The surface that the nanobody covered on the zinc finger CHC2-type domain-containing protein from [Eubacterium] siraeum combined a cluster of aromatic side chains with the end of a helix, where backbone groups were available for hydrogen bonding. Every structure, contact and binding outcome described here was predicted by computation rather than measured.

Target sequence: MSFSKSKPSNYVTKEQIERARNVDMVEFLERTEGFSVKKSGNGYRCDVHDSLFITNDRKGWYWNSRDEGGNNAIAFCMKIYGQSFTEAVKSLCGDI

Starting nanobody: QVQLQESGGGLVQAGDSLRLSCTTSGSTFRPYLMGWFRQAPGEEREFGASIRWGGLANYADSVKGRFTISRDNAKNTVYLQMNSLKAEDTAVYYCAAGEPLGPLEPDSVDYWGQGTQVTVSS

Co-folded model of the target and the binder:
């Protein structure tokens, strides 16, 4: 069977990366971890982990008790979940 | 507080499948990161698989593609479907519960089950 070129399984597009960078951290955490994330000051905090802060635009995060942070969900998946960059992007885009 | 009870272990032949279950009881209001570890005689307890509340799973390389972890949160139960079993899979399998968001490592596990023996004869 003749084929059209397909992307390798370890490849992500610039569009996928942009979508993953813009994932809503509040919705992502509530879906993935099952705990509540509520408005607190100029951002959001997790009831289960009160030192985890989500920025007001719902993209960035800082986890004070671990002294770790990031500007998007990709950084969260890599630093906290230990995923590779490609795994994180695919997971966040729902392409796995 | 929290108690984990494994079931489903047994003696099988290489190539067979088994399904382990782990039910949590007690104060289970936290959405624990759940997982399975295993320990062969004379070895350290080894990570097998973990699953977050929402179903995001992680696997050790040695079992990837053969084992599938799942959970039914309504039943407070975690499952490990083990296919294509090998003699090397012989071990006591322990259910584990750990802090959400964290990695699941032996030193970070909050609660362990008593273990269930899986023996794979060749």
């Amino acid at each position: 069977m003749s084929f059209s070129k397909s992307k390798p399984s370890n490849y992500v597009t610039k569009e996928q990366i942009e979508r993953a960078r813009n994932v809503d951290m509040v919705e992502f955490l509530e879906r993935t971890e099952g705990f509540s994330v509520k408005k607190s000051g100029n951002g959001y905090r997790c009831d289960v982990h009160d030192s985890l802060f989500i920025t007001n635009d719902r993209k960035g995060w800082y986890w004070n008790s671990r002294d770790e942070g990031g500007n998007n969900a990709i950084a969260f998946c890599m630093k906290i979940y230990g995923q590779s960059f490609t795994e994180a992007v695919k997971s966040l885009c729902g392409d796995i | 507080q929290v108690q984990l009870q494994e079931s489903g272990g047994g003696l099988v032949q290489a190539g067979d499948s088994l399904r382990l279950s782990c039910t949590t009881s007690g104060s289970t209001f936290r959405p624990y990161l759940m997982g399975w570890f295993r320990q062969a005689p004379g070895e350290e307890r080894e990570f097998g698989a973990s699953i977050r509340w929402g179903g995001l799973a992680n696997y050790a390389d040695s079992v990837k593609g053969r084992f599938t972890i799942s959970r039914d949160n309504a039943k407070n139960t975690v499952y490990l479907q083990m296919n294509s079993l090998k003699a090397e899979d012989t071990a006591v399998y322990y259910c584990a519960a750990g802090e959400p968001l964290g990695p699941l490592e032996p030193d970070s596990v909050d609660y362990w089950g008593q273990g269930t023996q899986v023996t794979v004869s060749s």

Residues are numbered sequentially along each chain, without an antibody numbering scheme. At the start, the binder's CDR3 placed L101 among target residues E33, F35, H49, W63 and F76, while its E99 and P100 hydrogen-bonded to H49. In CDR2, R52, W53, G54 and L56 covered the target's T32, E33, G34 and Y81. P31 of CDR1 lay against target residues E33 through F35. Each design was made from, and compared with, the best one so far, called the incumbent.

## Design 1

W53V, L101F and E105F together were predicted to weaken binding greatly. The binder's W53 had rested on target E33 and G34, L101 had occupied the aromatic cluster, and E105 in CDR3 had no regular partner. The variant could not be placed reliably on the target. Valine may have covered too little surface, or phenylalanine may have crowded the cluster, but the effects were not separated.

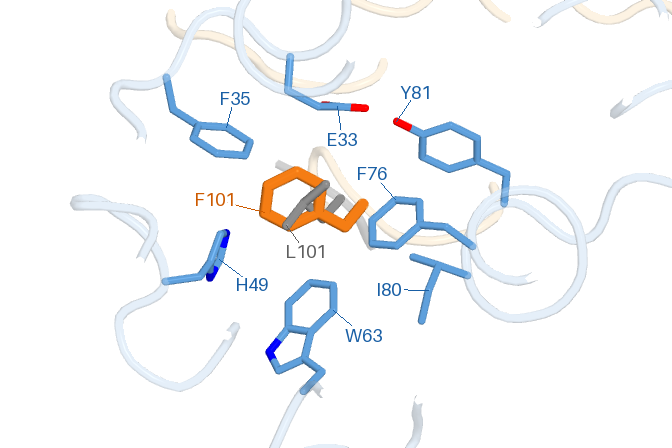
L101F among target residues including F35, H49, W63 and F76, with the old side chain gray, the new one orange and the target's residues blue. Throughout, dashed lines are the polar contacts of just the one model drawn; the text goes by what most predictions agree on, which may be fewer bonds.

## Design 2

With R52L, L56F and P100L, predicted affinity was far lower, and no dependable pose emerged. The binder's R52 had formed a salt bridge with target E33 and, like L56, had touched T32 and Y81. Leucine could not supply that charge. Replacing P100, which had lain against target F35, may also have loosened CDR3.

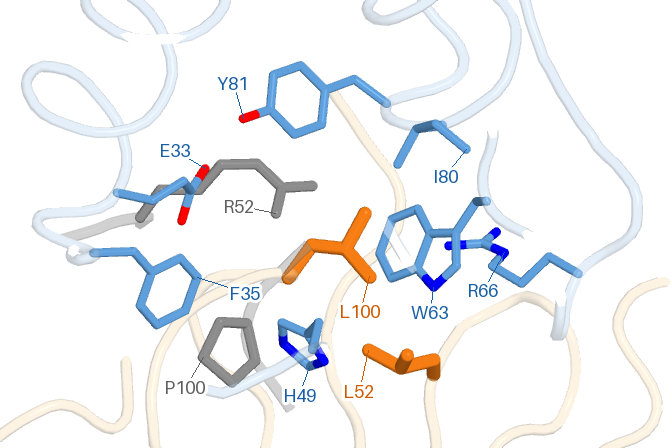
P100L and R52L, with target residues including E33, F35, H49 and Y81.

## Design 3

L56A alone was predicted to be very harmful. The leucine had spanned target T32 and Y81, and with alanine the binding geometry became uncertain. A methyl group was probably too short to reach both, suggesting that this nonpolar contact helped to seat CDR2.

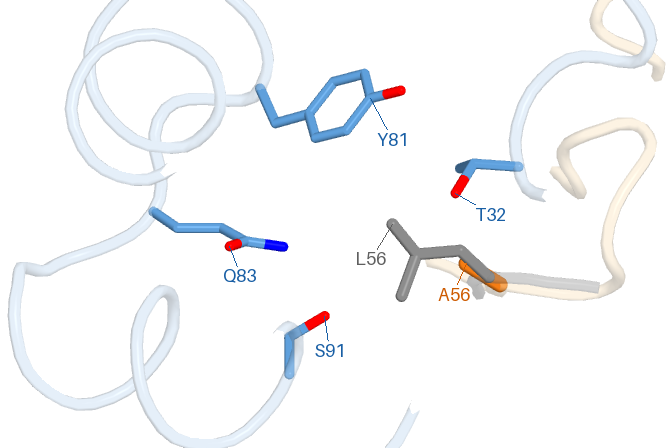
L56A beside target T32, Y81, Q83 and S91.

## Design 4

The design carrying P31T, L101I and P103V was predicted to bind better and became the incumbent. The binder's T31 gave up proline's contact with target F35, stayed against G34 and gained a hydrogen bond to the E33 backbone. I101 kept leucine's five neighbors and its backbone hydrogen bond to E33. Position 103 in CDR3 exchanged a glancing contact with target R66 for equally light ones with I80 and Y81. The new hydrogen bond was a plausible contributor, since proline has no donor to offer, but no substitution was tested alone.

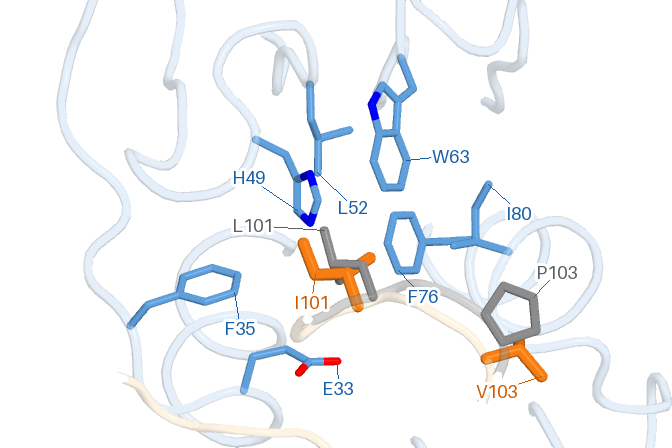
L101I and P103V, with target residues including F35, H49, W63 and I80.

## Design 5

Predicted binding was much weaker after G54D. The backbone of the binder's G54 had hydrogen-bonded to that of target T32, and the variant had no credible bound arrangement. Glycine permits close approach and unusual backbone angles. Aspartate may have prevented either, while also bringing negative charge near target E33.

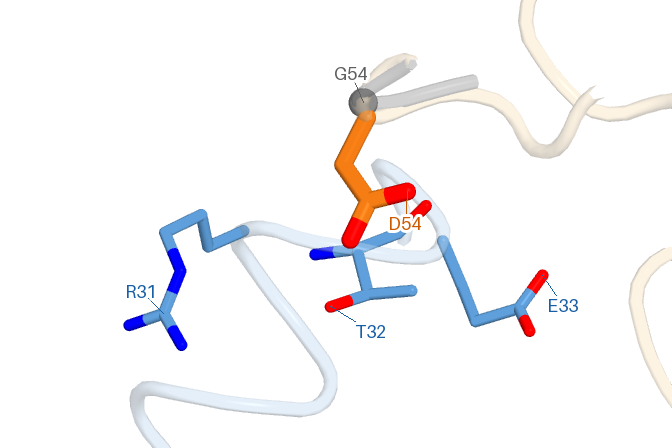
G54D laid onto the incumbent's pose, near target R31, T32 and E33.

## Design 6

I101V was predicted to strengthen binding and was carried forward. Although one carbon smaller, valine still touched target E33, F35, H49, W63 and F76 and retained the backbone hydrogen bond to E33. These unchanged contacts did not explain the gain, though the compact side chain may have fitted among the rings with less strain.

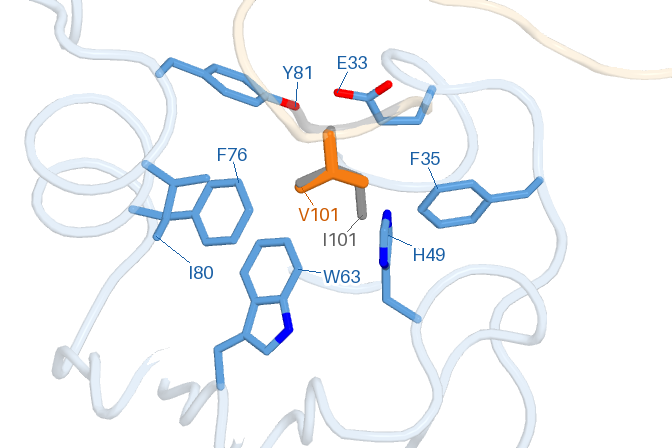
I101V surrounded by target E33, F35, H49, W63, F76, I80 and Y81.

## Design 7

T28D, N58S and E105T jointly raised predicted affinity, and all three entered the incumbent. These positions, in CDR1, CDR2 and CDR3 respectively, had no persistent contact with the target before or after. Any effect was presumably indirect, perhaps through loop conformation or charge distribution.

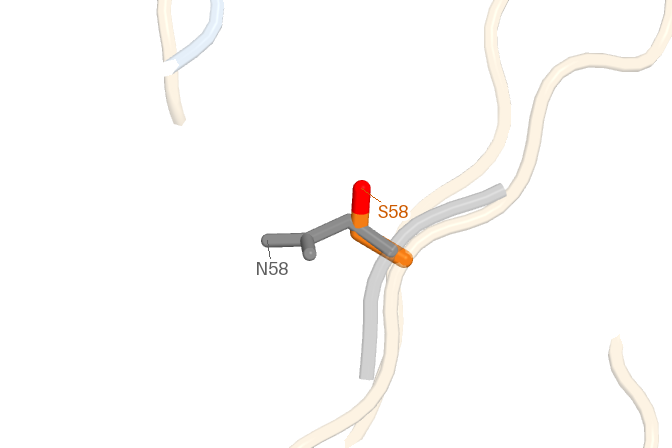
N58S, with no target residue near enough to be drawn.

## Design 8

Combining T31Y, P100V and V101I gave a design predicted to bind far worse. The binder's Y31 reached target F35 and V48 but lost threonine's hydrogen bond to E33. V100 kept neither proline's contacts with F35 and V48 nor its backbone hydrogen bond to H49. I101 remained in the aromatic cluster and added target Y81, yet lost its backbone bond to E33. A new hydrogen bond from binder R30 to the target's G34 backbone evidently did not compensate. Because isoleucine had maintained the E33 bond in design 4, its loss here suggested a wider shift of the loops.

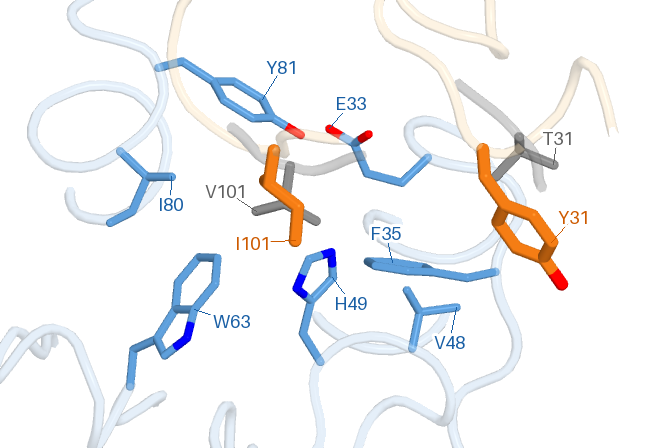
V101I and T31Y, with target residues including E33, F35, V48 and H49.

## Design 9

G54D, L56M and V101L were predicted to be very harmful as a set, leaving no trustworthy pose. G54D, at the backbone contact with target T32, had already sufficed for a large loss. The roles of flexible methionine beside target Y81 and of leucine's return to the aromatic cluster therefore remained unresolved.

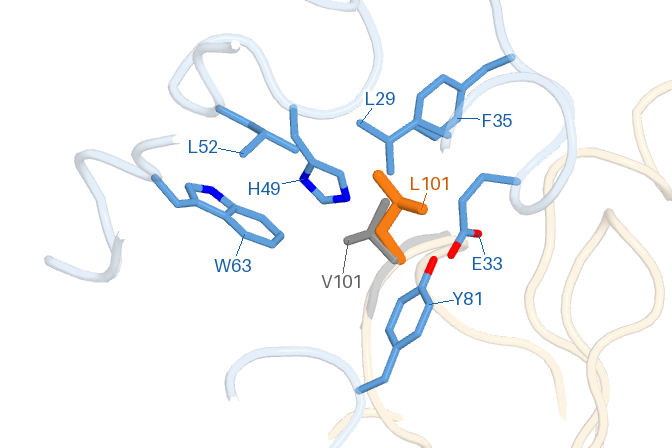
V101L superimposed on the incumbent's pose, with target residues including E33, F35, H49 and W63.

## Design 10

Predicted affinity fell steeply with L56R, P100V and V101A, and the new contacts could not be established. Arginine introduced charge where leucine had met target T32 and Y81, valine removed the proline ring from target F35 and V48, and alanine may have underfilled the aromatic cluster. Any of these could have contributed.

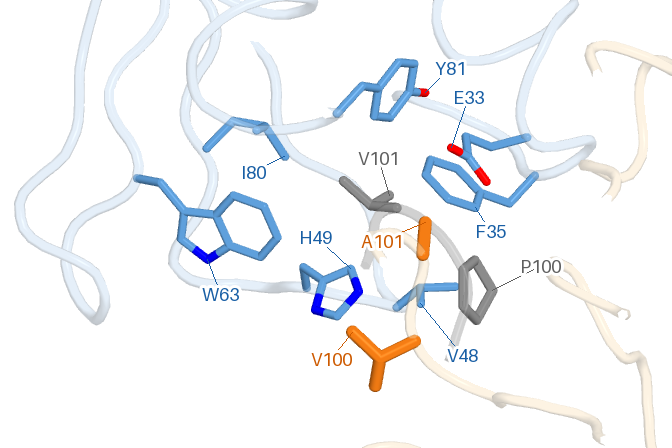
V101A and P100V overlaid on the incumbent's pose, near target residues including F35, V48, H49 and W63.

## Design 11

R52I, G54D and V101L made predicted binding much weaker. The incumbent's CDR2 had held target E33 by a salt bridge and T32 by a backbone hydrogen bond. Isoleucine could not form the first, and aspartate probably disturbed the second. Without a reliable model of the complex, the effect of enlarging binder residue 101 was unclear.

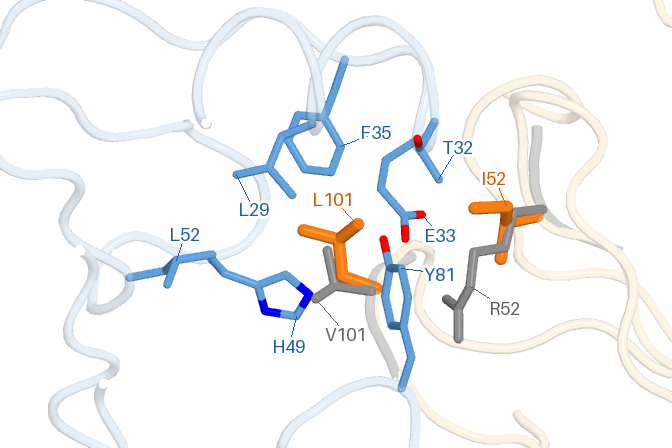
V101L and R52I laid onto the incumbent's pose, with target residues including T32, E33, F35 and Y81.

## Design 12

The G54P, L56I and V101N design was predicted to bind far worse, and its placement was uncertain. Proline removed the backbone NH and restricted the binder loop beside target T32, while isoleucine altered the shape presented to Y81. Asparagine offered a polar amide to a largely aromatic site, where shedding its water would probably have been costly.

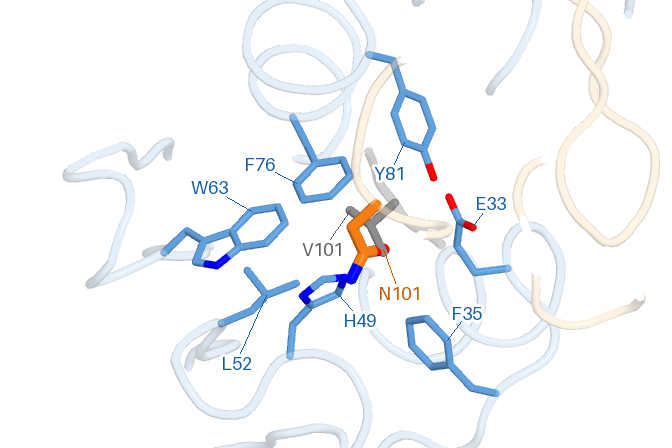
V101N overlaid on the incumbent's pose, among target residues including F35, H49, W63 and F76.

## Design 13

A large drop in predicted affinity followed T31E, R52H and L56G. No convincing complex was obtained, but the earlier contacts suggested an electrostatic penalty: beside target E33, the binder gained an acid and exchanged arginine for a shorter, mostly neutral histidine. Glycine also removed the side chain that had covered target T32 and Y81.

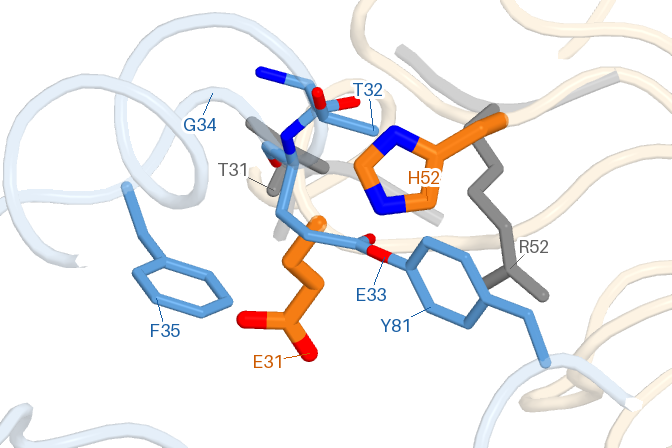
T31E and R52H superimposed on the incumbent's pose, beside target T32, E33, G34, F35 and Y81.

## Design 14

Together, T31Q, R52P and P100A were predicted to weaken binding severely, with no well-defined pose. Glutamine may have been too long to reproduce threonine's hydrogen bond to the target's E33 backbone. Proline could not replace the arginine salt bridge, and alanine offered less surface to target F35 and V48.

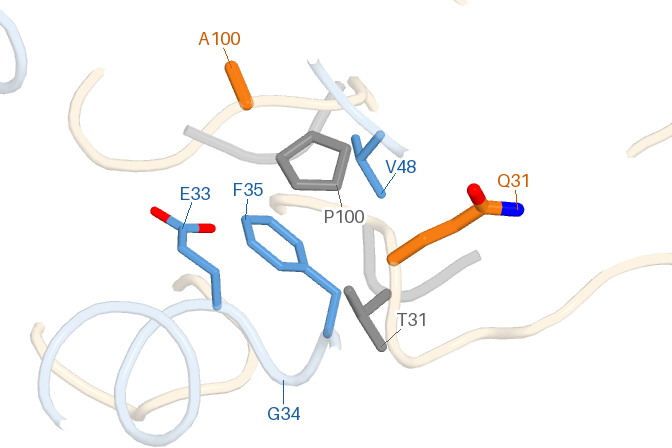
P100A and T31Q laid onto the incumbent's pose, with target E33, G34, F35 and V48.

## Design 15

With G54D, P100H and V103I, predicted binding was far weaker. In the incumbent, P100 had lain against target F35 and V48, and V103 had settled against Y81. The larger replacements might have fitted poorly, but the variant could not be positioned with confidence, and G54D alone could have accounted for the loss.

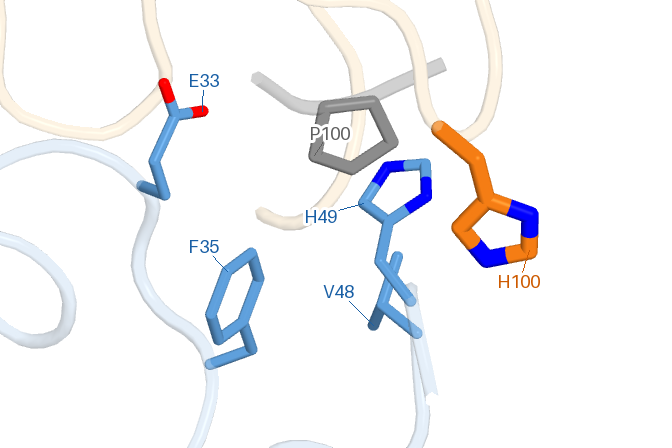
P100H overlaid on the incumbent's pose, near target E33, F35, V48 and H49.

## Design 16

R52Y, G54D and E99D were predicted to be very harmful in combination, and the bound geometry was unresolved. Tyrosine lacked the charge to pair with target E33, and E99D shortened a side chain that had touched target H49. The presence of G54D again prevented a separate judgment of either.

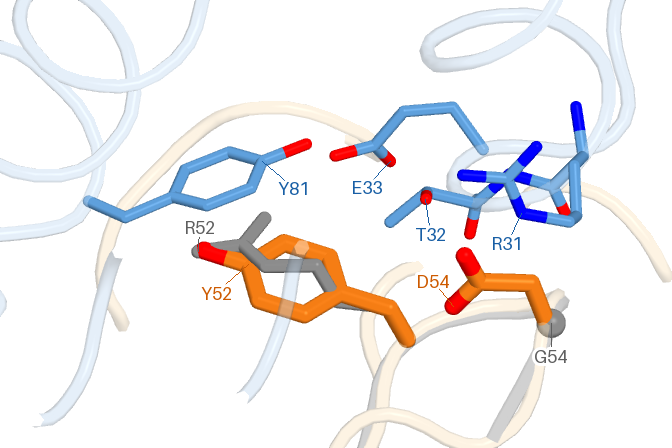
R52Y and G54D superimposed on the incumbent's pose, with target R31, T32, E33 and Y81.

## The resulting nanobody

Design 7 was the best overall, with a confidently modelled interface and far stronger predicted binding than the starting nanobody. It carried T28D, P31T, N58S, L101V (by way of isoleucine), P103V and E105T.

Final sequence: QVQLQESGGGLVQAGDSLRLSCTTSGSDFRTYLMGWFRQAPGEEREFGASIRWGGLASYADSVKGRFTISRDNAKNTVYLQMNSLKAEDTAVYYCAAGEPVGVLTPDSVDYWGQGTQVTVSS

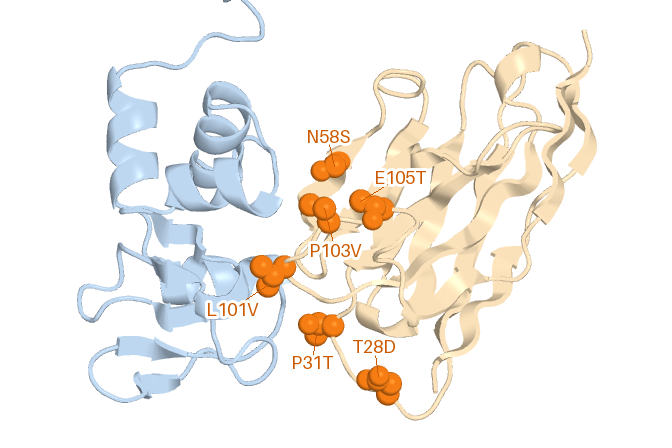
The whole final complex, with the target pale blue, the binder pale orange and side chains that differ from the start as orange spheres.

## What the target asked of a binder

The predictions favored a compact nonpolar side chain at binder position 101, set among target F35, H49, W63 and F76 with its backbone bonded to E33. Valine was preferred to isoleucine in a direct comparison. Beside it, the favored CDR3 kept P100 against target F35 and V48 and hydrogen-bonded to H49, with E99 against H49 and V103 against Y81.

At the target's helix end, the predictions favored glycine at binder position 54 for the backbone bond to T32, and leucine at 56 to cover T32 and Y81. Single substitutions supported both. The best design also used R52 for a salt bridge to target E33, W53 to cover E33 and G34, and a small hydrogen-bonding threonine at 31, although these positions, like 100, were only ever changed in combination.

The clearest changes to avoid were aspartate at 54 and truncation of L56. Designs that replaced R52 or P100, or put an aromatic or polar residue at 101, were also predicted to bind much worse, with less certainty about which substitution was responsible.